# Side-chain replacements in a nanobody designed against a Flavobacteriaceae excisionase-family protein

The target was a DNA binding domain-containing protein of the excisionase family, from Flavobacteriaceae.

Target sequence: MEEKDLIRACIKAQAIYDANNTCLSVAECAKWLGVHNDTVLRRLQDSKIKGTLIGRVWSIPKIQFLDKIMKDWK

Starting nanobody, numbered sequentially rather than by an antibody scheme: QVQLVESGGGLVQSGDSLRLSCTASGRSISSLFMGWYRQAPGKRRELVADIGPDGDITYADSVKGRFTISRDNTKDTVYLQMNSLKPEDTAVYYCNAFDQSTGEEYWGKGTQVTVSS

Backbone model:
């Protein structure tokens, strides 16, 4: 493994680690995915986006969108 | 560009069967949640059935036991077999695809199903 490949692997691992420690609001998730808030809400309600409703506020783990994280990192 | 094209809708009588097909172009469906939604006039669009990439299936209570969803990843096609149709099943049926790992979503244009008594 070349040194540049090892450095890229470490940076990628840090991006995954950071995403695993990040939860998004509906608005943050919608902005990041490039969709309307209503799309995110519908997918939370049908459980296709994983989230926890705490009071009136959704908390959406960023790591579930792993393939987007990998595309954006490149 | 991903496109979903529905087919198989039509006019049938109560008790008849229909089979809807939805074929995707522009990407494989193997990693997608595929589903059918329907919308009757004056009503909200509702989930009819969906099937996940791992084969996990969900049905609306109103169609359970009468409708069967299936997928054929080699043809990038999802099917909805509709048996024992009722006038209440009359709606435009929409194909939906959702990529759980990117948040991408796609809709078909819909196919009309009309069930006469």
């Amino acid at each position: 493994m070349e040194e540049k490949d090892l450095i890229r692997a470490c940076i990628k691992a840090q991006a995954i680690y950071d995403a695993n420690n990040t939860c998004l609001s509906v608005a943050e998730c919608a902005k990041w995915l490039g969709v309307h808030n209503d799309t995110v809400l519908r997918r939370l309600q049908d459980s296709k986006i994983k989230g926890t409703l705490i009071g009136r506020v959704w908390s959406i783990p960023k790591i579930q969108f792993l393939d987007k994280i990998m595309k954006d990192w490149k | 560009q991903v496109q979903l094209v529905e087919s198989g809708g039509g006019l049938v009588q109560s008790g008849d069967s229909l089979r809807l097909s939805c074929t995707a172009s522009g990407r494989s469906i193997s990693s997608l949640f595929m589903g059918w939604y329907r919308q009757a006039p004056g009503k909200r669009r509702e989930l009819v059935a969906d099937i996940g990439p791992d084969g996990d299936i969900t049905y609306a209570d109103s169609v359970k036991g009468r409708f069967t969803i299936s997928r054929d990843n080699t043809k990038d096609t999802v099917y909805l077999q509709m048996n024992s149709l009722k006038p209440e099943d009359t709606a435009v049926y929409y194909c939906n695809a959702f990529d759980q790992s990117t948040g991408e979503e796609y809709w078909g244009k819909g196919t009309q199903v009309t069930v006469s008594s």

All complexes were modelled, and the binding outcomes drawn from them are predictions rather than measurements.

## 1. Asp50Asn

The first mutant, Asp50Asn in CDR2, ranked worse than the starting nanobody. Asp50 had formed a salt bridge with Lys48, in a loop of the target, whereas the mutant could not be placed with confidence. Asparagine is similar in size but neutral, which suggested that the negative charge mattered. The starting sequence remained the working design.

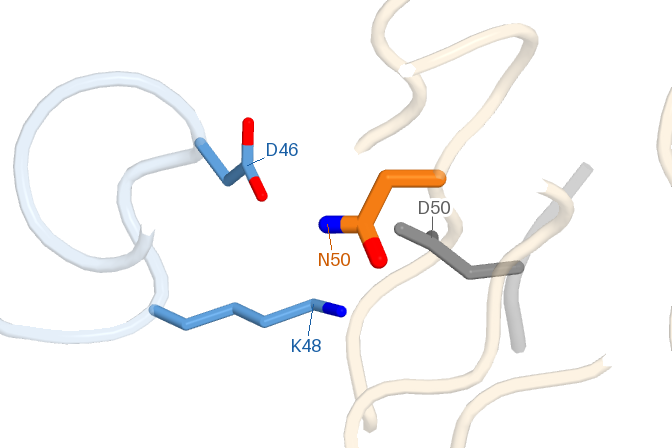
Asp50Asn near target Asp46 and Lys48, with the old side chain in gray, the new one in orange and target residues in blue. In every panel, a dashed line is a polar contact in that particular model; the text goes by what most predictions agree on, which may be fewer bonds.

## 2. Glu105Lys

In CDR3, Glu105Lys underperformed the working design in silico. The glutamate had made salt bridges with Arg42 and Arg43 on a target helix. No reliable complex emerged with lysine, probably because the replacement turned attraction to these arginines into repulsion. Glu105 was retained.

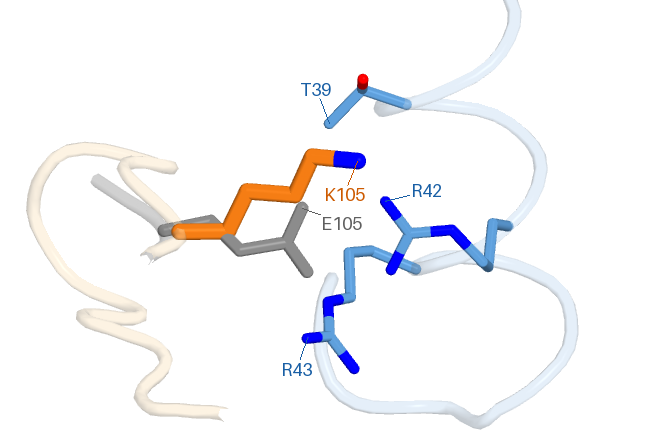
Glu105Lys laid onto the earlier design's pose, with target Thr39, Arg42 and Arg43.

## 3. Phe98Gln

The predicted effect of Phe98Gln, also in CDR3, was negative. The phenylalanine ring had rested against target Arg43, Lys48 and Ile49, while the mutant's placement was uncertain. Arginine and lysine have long hydrocarbon stems that can form a nonpolar surface together with isoleucine, and a flexible, polar glutamine presumably covered it poorly. Phe98 stayed.

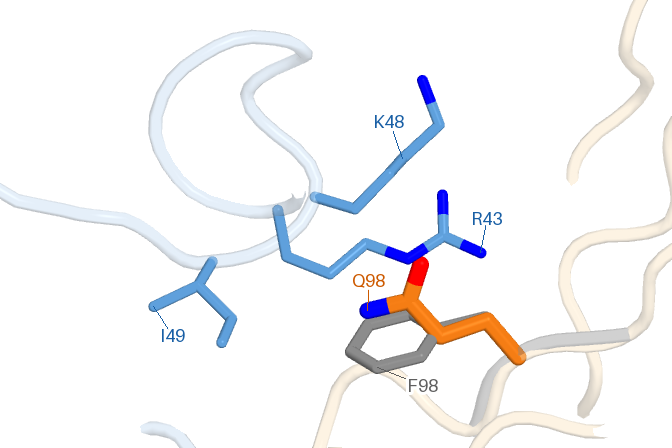
Phe98Gln superimposed on the earlier design's pose, beside target Arg43, Lys48 and Ile49.

## 4. Gly103Arg

The CDR3 mutant Gly103Arg ranked worse and was set aside. Glycine had only grazed target Leu33 and Phe65, and arginine gave no dependable model of the complex. A charged group is costly to bury, so it may have been ill suited to these hydrophobic neighbours.

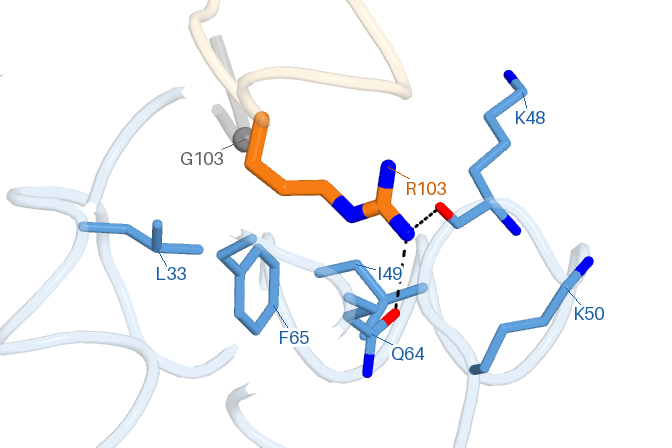
Gly103Arg among target Leu33, Lys48, Ile49, Lys50, Gln64 and Phe65.

## 5. Thr102Leu

Thr102Leu, in CDR3, outperformed the working design in silico. Threonine had lain against target Asp67; leucine kept that contact and also reached Lys68. Its longer nonpolar side chain may have fitted this helical surface more closely. The gain came even though nanobody Asp99 now sat near the like charge of target Asp67. This mutant became the working design.

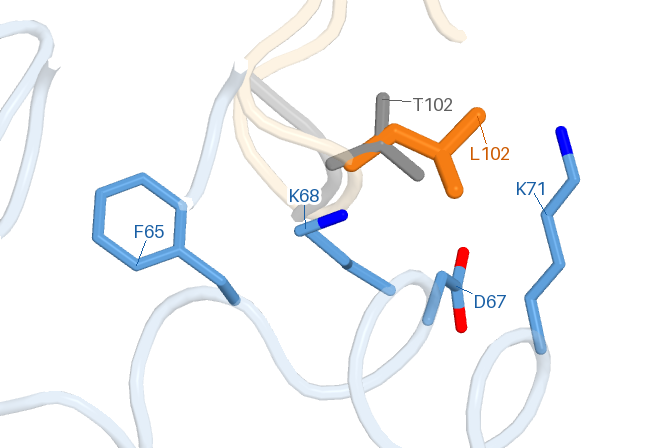
Thr102Leu beside target Phe65, Asp67, Lys68 and Lys71.

## 6. Phe98Gly

With Phe98Gly, the nanobody ranked far worse than the working design. Glycine left no side chain to cover target Arg43, Lys48 and Ile49, and the position of the nanobody became uncertain. Lost packing was a likely cause, perhaps compounded by a more flexible CDR3. The replacement was discarded.

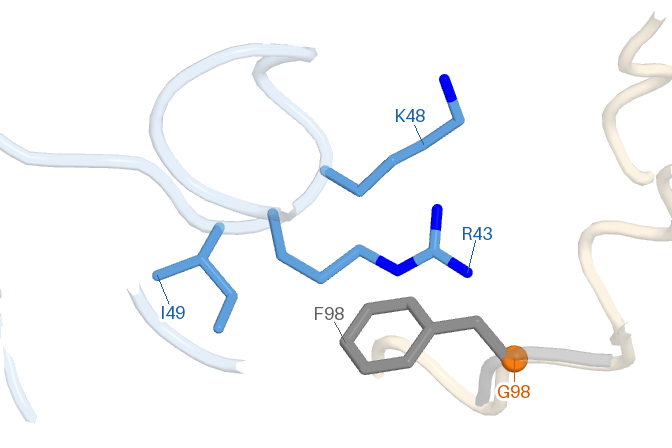
Phe98Gly laid onto the earlier design's pose, with target Arg43, Lys48 and Ile49.

## 7. Gln100Arg

The predicted effect of Gln100Arg in CDR3 was roughly neutral. Glutamine had leaned against target Lys48 and hydrogen-bonded to its backbone. Arginine preserved the hydrogen bond but packed against target Lys50 and Gln64 instead, bringing its positive charge close to that of Lys50. The new packing and the repulsion may have offset each other. Gln100 was kept.

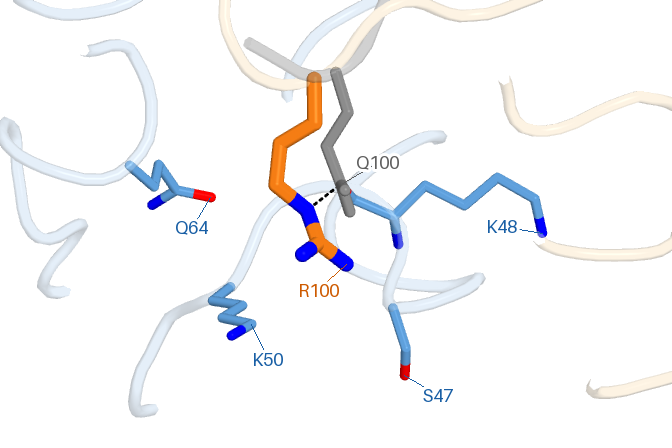
Gln100Arg near target Ser47, Lys48, Lys50 and Gln64.

## 8. Leu102His

Leu102His underperformed in silico, so the working design was unchanged. Leucine had been in contact with target Asp67 and Lys68, but the histidine mutant yielded no trustworthy arrangement of the two chains. A flat, polar ring probably could not reproduce the fit of the aliphatic side chain.

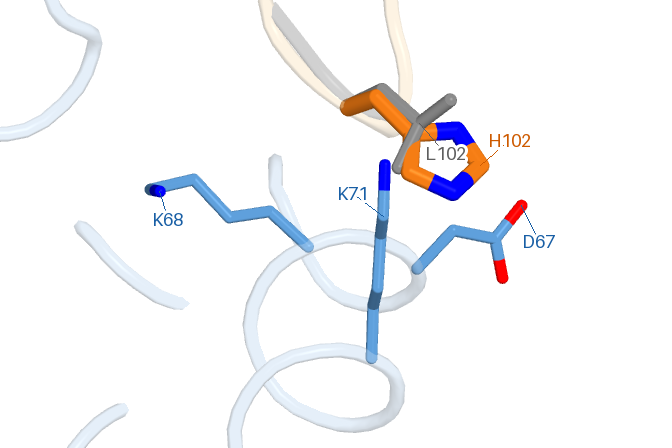
Leu102His with target Asp67, Lys68 and Lys71.

## 9. Leu102Ile

The mutant Leu102Ile ranked far worse. Leucine's contacts with target Asp67 and Lys68 gave way to an uncertain complex. Because the two residues are isomers, hydrophobicity alone could not account for the preference. Isoleucine branches at the beta carbon, as threonine does, and bulk so near the backbone may have disturbed the loop. Leu102 remained.

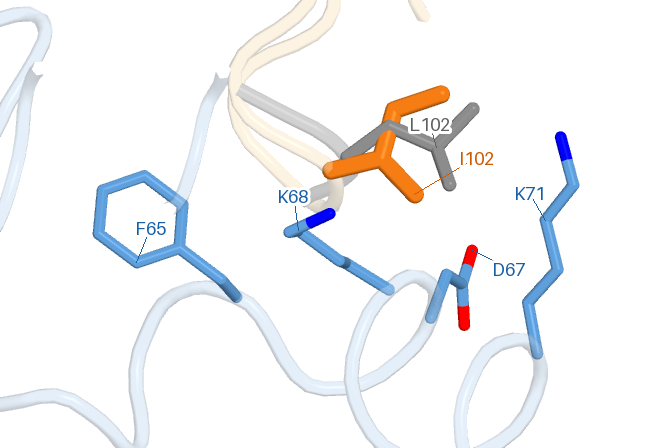
Leu102Ile next to target Phe65, Asp67, Lys68 and Lys71.

## 10. Phe33Met

In CDR1, Phe33Met had a negative predicted effect. The aromatic ring had lain against target Lys48, and with methionine the nanobody could not be positioned reliably. Methionine is also nonpolar, but it may have lacked the broad, rigid face that supported the lysine side chain. Phe33 was retained.

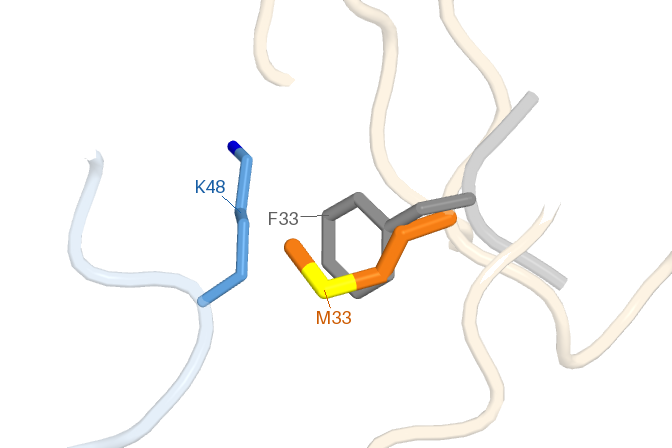
Phe33Met beside target Lys48.

## 11. Ser101Lys

Ser101Lys, in CDR3, ranked about level with the working design. Serine had made main-chain hydrogen bonds with the backbone of target Leu66, Asp67 and Lys68, along with a further hydrogen bond and close packing with Asp67. Lysine lost that further bond but kept the rest, and formed no salt bridge. The preserved backbone pairing may explain the tolerance. The replacement was not carried forward.

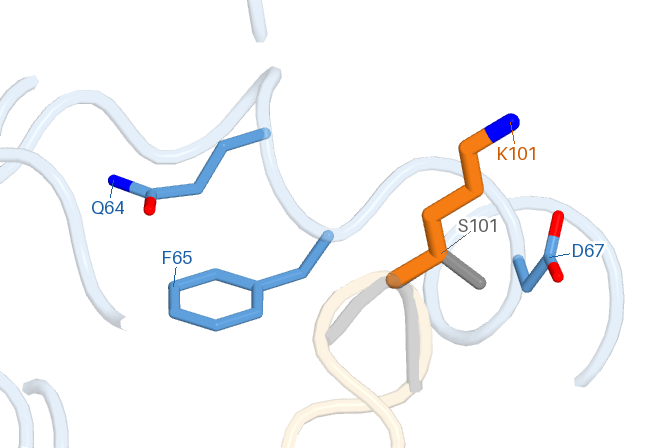
Ser101Lys near target Gln64, Phe65 and Asp67.

## 12. Gly103Phe

Gly103Phe ranked better than the working design. Where glycine had merely brushed target Leu33, Val35 and Phe65, phenylalanine nestled against all of them and also against Thr39, Arg43 and Ile49. The ring appeared to fill a largely hydrophobic pocket. Since arginine had fared worse here, nonpolar character probably mattered as well as bulk.

Neighbouring contacts shifted too. Nanobody Gln100 left target Lys48 and hydrogen-bonded to Gln64, Ser101 gained a hydrogen bond to the backbone of target Asp67, and Leu102 lost touch with target Lys68. The mutant, carrying Leu102 and Phe103, became the working design.

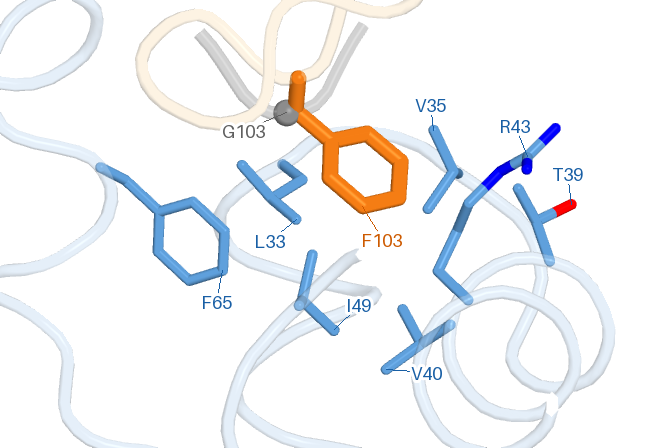
Gly103Phe among target Leu33, Val35, Thr39, Val40, Arg43, Ile49 and Phe65.

## 13. Asp50Arg

The CDR2 replacement Asp50Arg underperformed in silico. The salt bridge with target Lys48 was lost, and the arginine instead held a positive charge close to the lysine. Together with the asparagine mutant, this pointed to a preference for an acidic side chain here. Asp50 stayed.

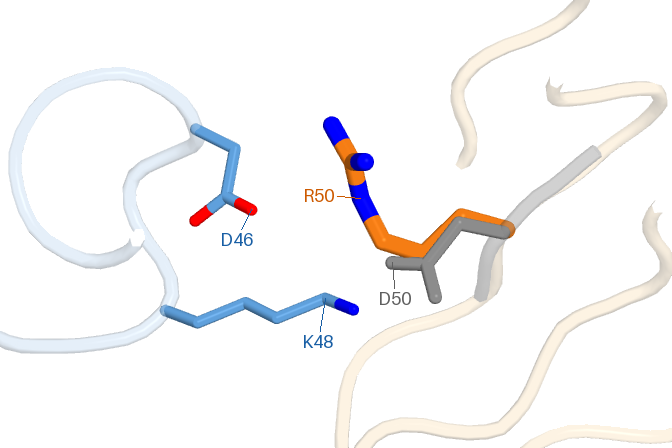
Asp50Arg with target Asp46 and Lys48.

## 14. Ser101Met

For Ser101Met, the predicted effect was strongly negative. Serine had been hydrogen-bonded along target Leu66, Asp67 and Lys68, whereas the mutant gave no credible complex. The contacts did not explain why methionine was so disruptive when lysine, also long, had been tolerated, although lysine was tested before Phe103 was introduced. Ser101 was kept.

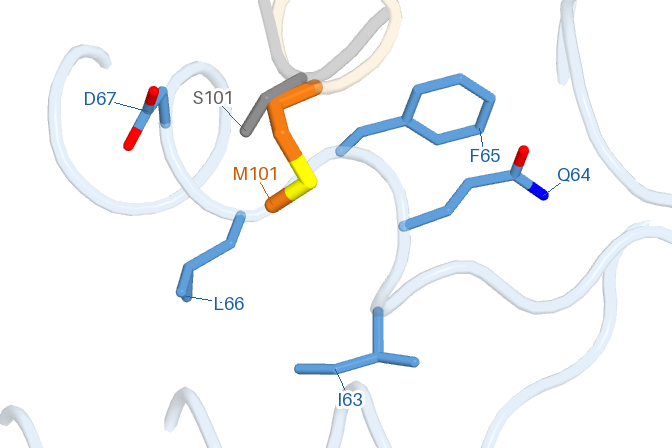
Ser101Met superimposed on the earlier design's pose, with target Ile63, Gln64, Phe65, Leu66 and Asp67.

## 15. Phe98Tyr

Phe98Tyr ranked far worse than the working design and was dropped. Phenylalanine had contacted target Arg43, Lys48 and Ile49; tyrosine kept Arg43 but otherwise lay against Val35 and Thr39. At the same time, nanobody Phe103 lost its contacts with target Thr39 and Arg43. The added hydroxyl seemed not to fit the original site, and the relocated ring may have competed with Phe103 for the same surface.

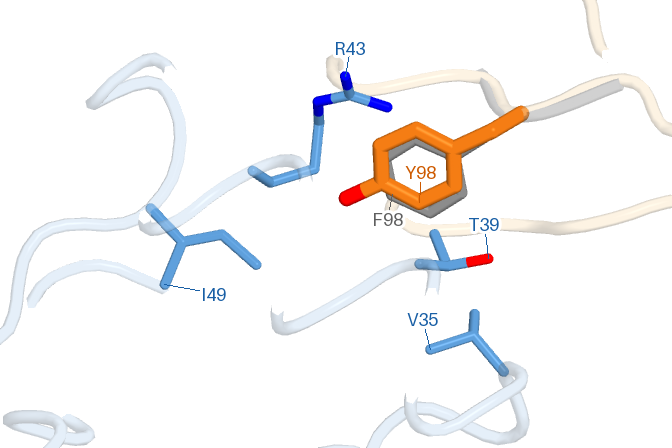
Phe98Tyr with the old binder laid onto the new pose, showing target Val35, Thr39, Arg43 and Ile49.

## 16. Phe98Ile

In silico, Phe98Ile underperformed by a wide margin. No convincing placement was found once the ring covering target Arg43, Lys48 and Ile49 was gone. Isoleucine is hydrophobic but shorter and branched, so the site apparently required the shape and reach of phenylalanine as well. The working design was unchanged.

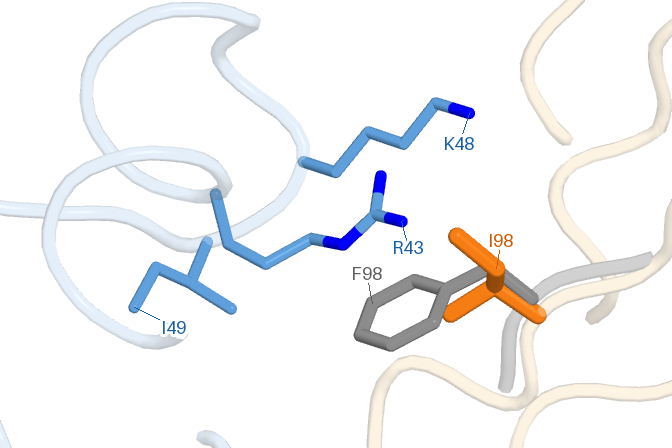
Phe98Ile laid onto the earlier design's pose, beside target Arg43, Lys48 and Ile49.

## 17. Leu102Thr

Leu102Thr, which restored the starting residue, ranked far worse. In this working design leucine touched only target Asp67, yet the threonine mutant could not be modelled in a dependable position. The earlier contact with target Lys68 was therefore unlikely to be leucine's whole advantage. As with isoleucine, beta branching may have been unfavourable, and Leu102 was retained.

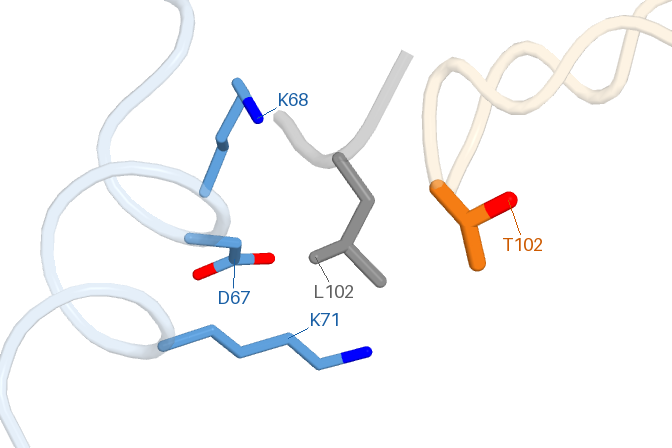
Leu102Thr near target Asp67, Lys68 and Lys71.

## 18. Phe98Gln with Leu102 and Phe103

Tested in the current working design, Phe98Gln had a large negative predicted effect. Phenylalanine still lay across target Arg43, Lys48 and Ile49, and glutamine again left the complex poorly defined. Leu102 and Phe103 evidently did not compensate for the missing ring, so Phe98 remained.

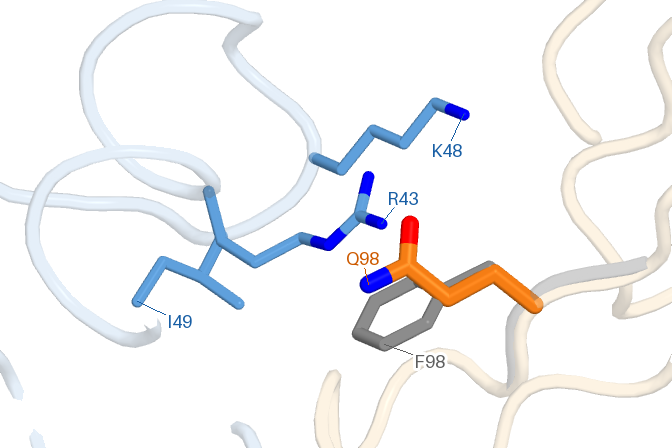
Phe98Gln superimposed on the earlier design's pose, with target Arg43, Lys48 and Ile49.

## 19. Asp99Ser

The CDR3 mutant Asp99Ser outperformed the working design in silico. Aspartate had sat near the like charge of target Asp67, while serine made no persistent contact with the target. Elsewhere, nanobody Phe103 gained a contact with target Val40, and Ser101 lost a hydrogen bond to the backbone of target Asp67. Relief of charge repulsion was the likeliest source of the gain, and the replacement was adopted.

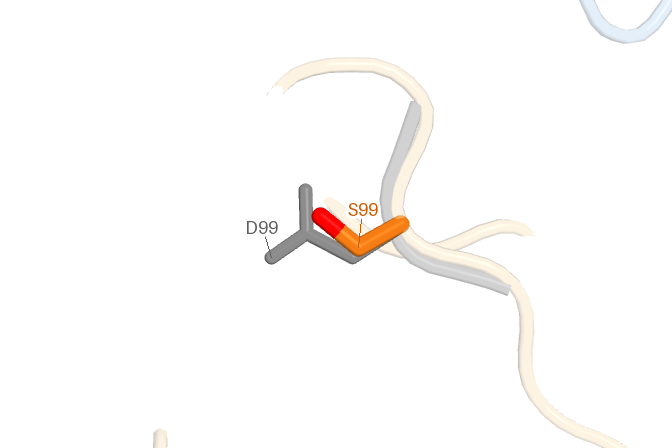
Asp99Ser, with no target residue close enough to be drawn.

## The final design and the target's preferences

The best design overall combined Asp99Ser, Thr102Leu and Gly103Phe. It ranked far better than the starting nanobody, and its interface was predicted with moderate confidence.

Final sequence: QVQLVESGGGLVQSGDSLRLSCTASGRSISSLFMGWYRQAPGKRRELVADIGPDGDITYADSVKGRFTISRDNTKDTVYLQMNSLKPEDTAVYYCNAFSQSLFEEYWGKGTQVTVSS

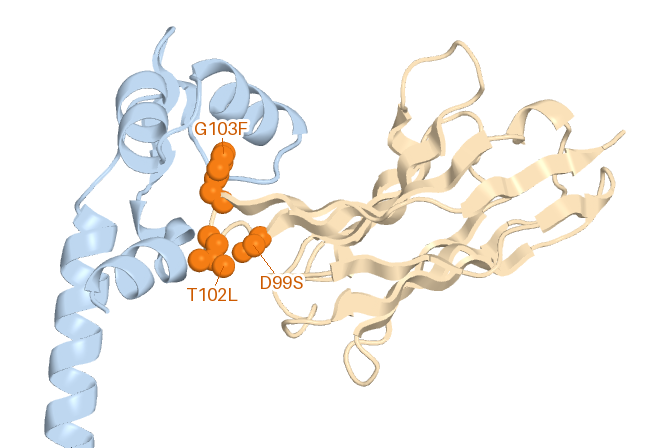
The whole final complex, with the target in pale blue, the nanobody in pale orange and the side chains that differ from the start as orange spheres.

CDR3 carried most of the modelled interface. The predictions favoured phenylalanine at nanobody position 103, in the pocket formed by target Leu33, Val35, Thr39, Val40, Arg43, Ile49 and Phe65, and at position 98, across target Arg43, Lys48 and Ile49. Leucine was preferred at position 102, beside target Asp67, and phenylalanine at CDR1 position 33, against target Lys48. Nanobody Ser101 paired with the backbone of target Asp67 and Lys68, while position 100 had accepted glutamine or arginine about equally.

The predictions also favoured complementary charges, with nanobody Asp50 facing target Lys48, Glu105 facing target Arg43, and a small neutral residue in place of aspartate at position 99, near target Asp67. Nanobody Glu104 formed a salt bridge with target Lys71 in the final model, although its contribution was not tested.

The replacements to avoid, on these predictions, were those that removed or reversed the charge at nanobody position 50, reversed it at 105, put arginine at 103 or methionine at 101, or placed histidine or a beta-branched residue at 102. Even the conservative changes Phe33Met, Phe98Tyr and Leu102Ile ranked worse, suggesting that this target called for a close match in side-chain shape as well as in chemistry.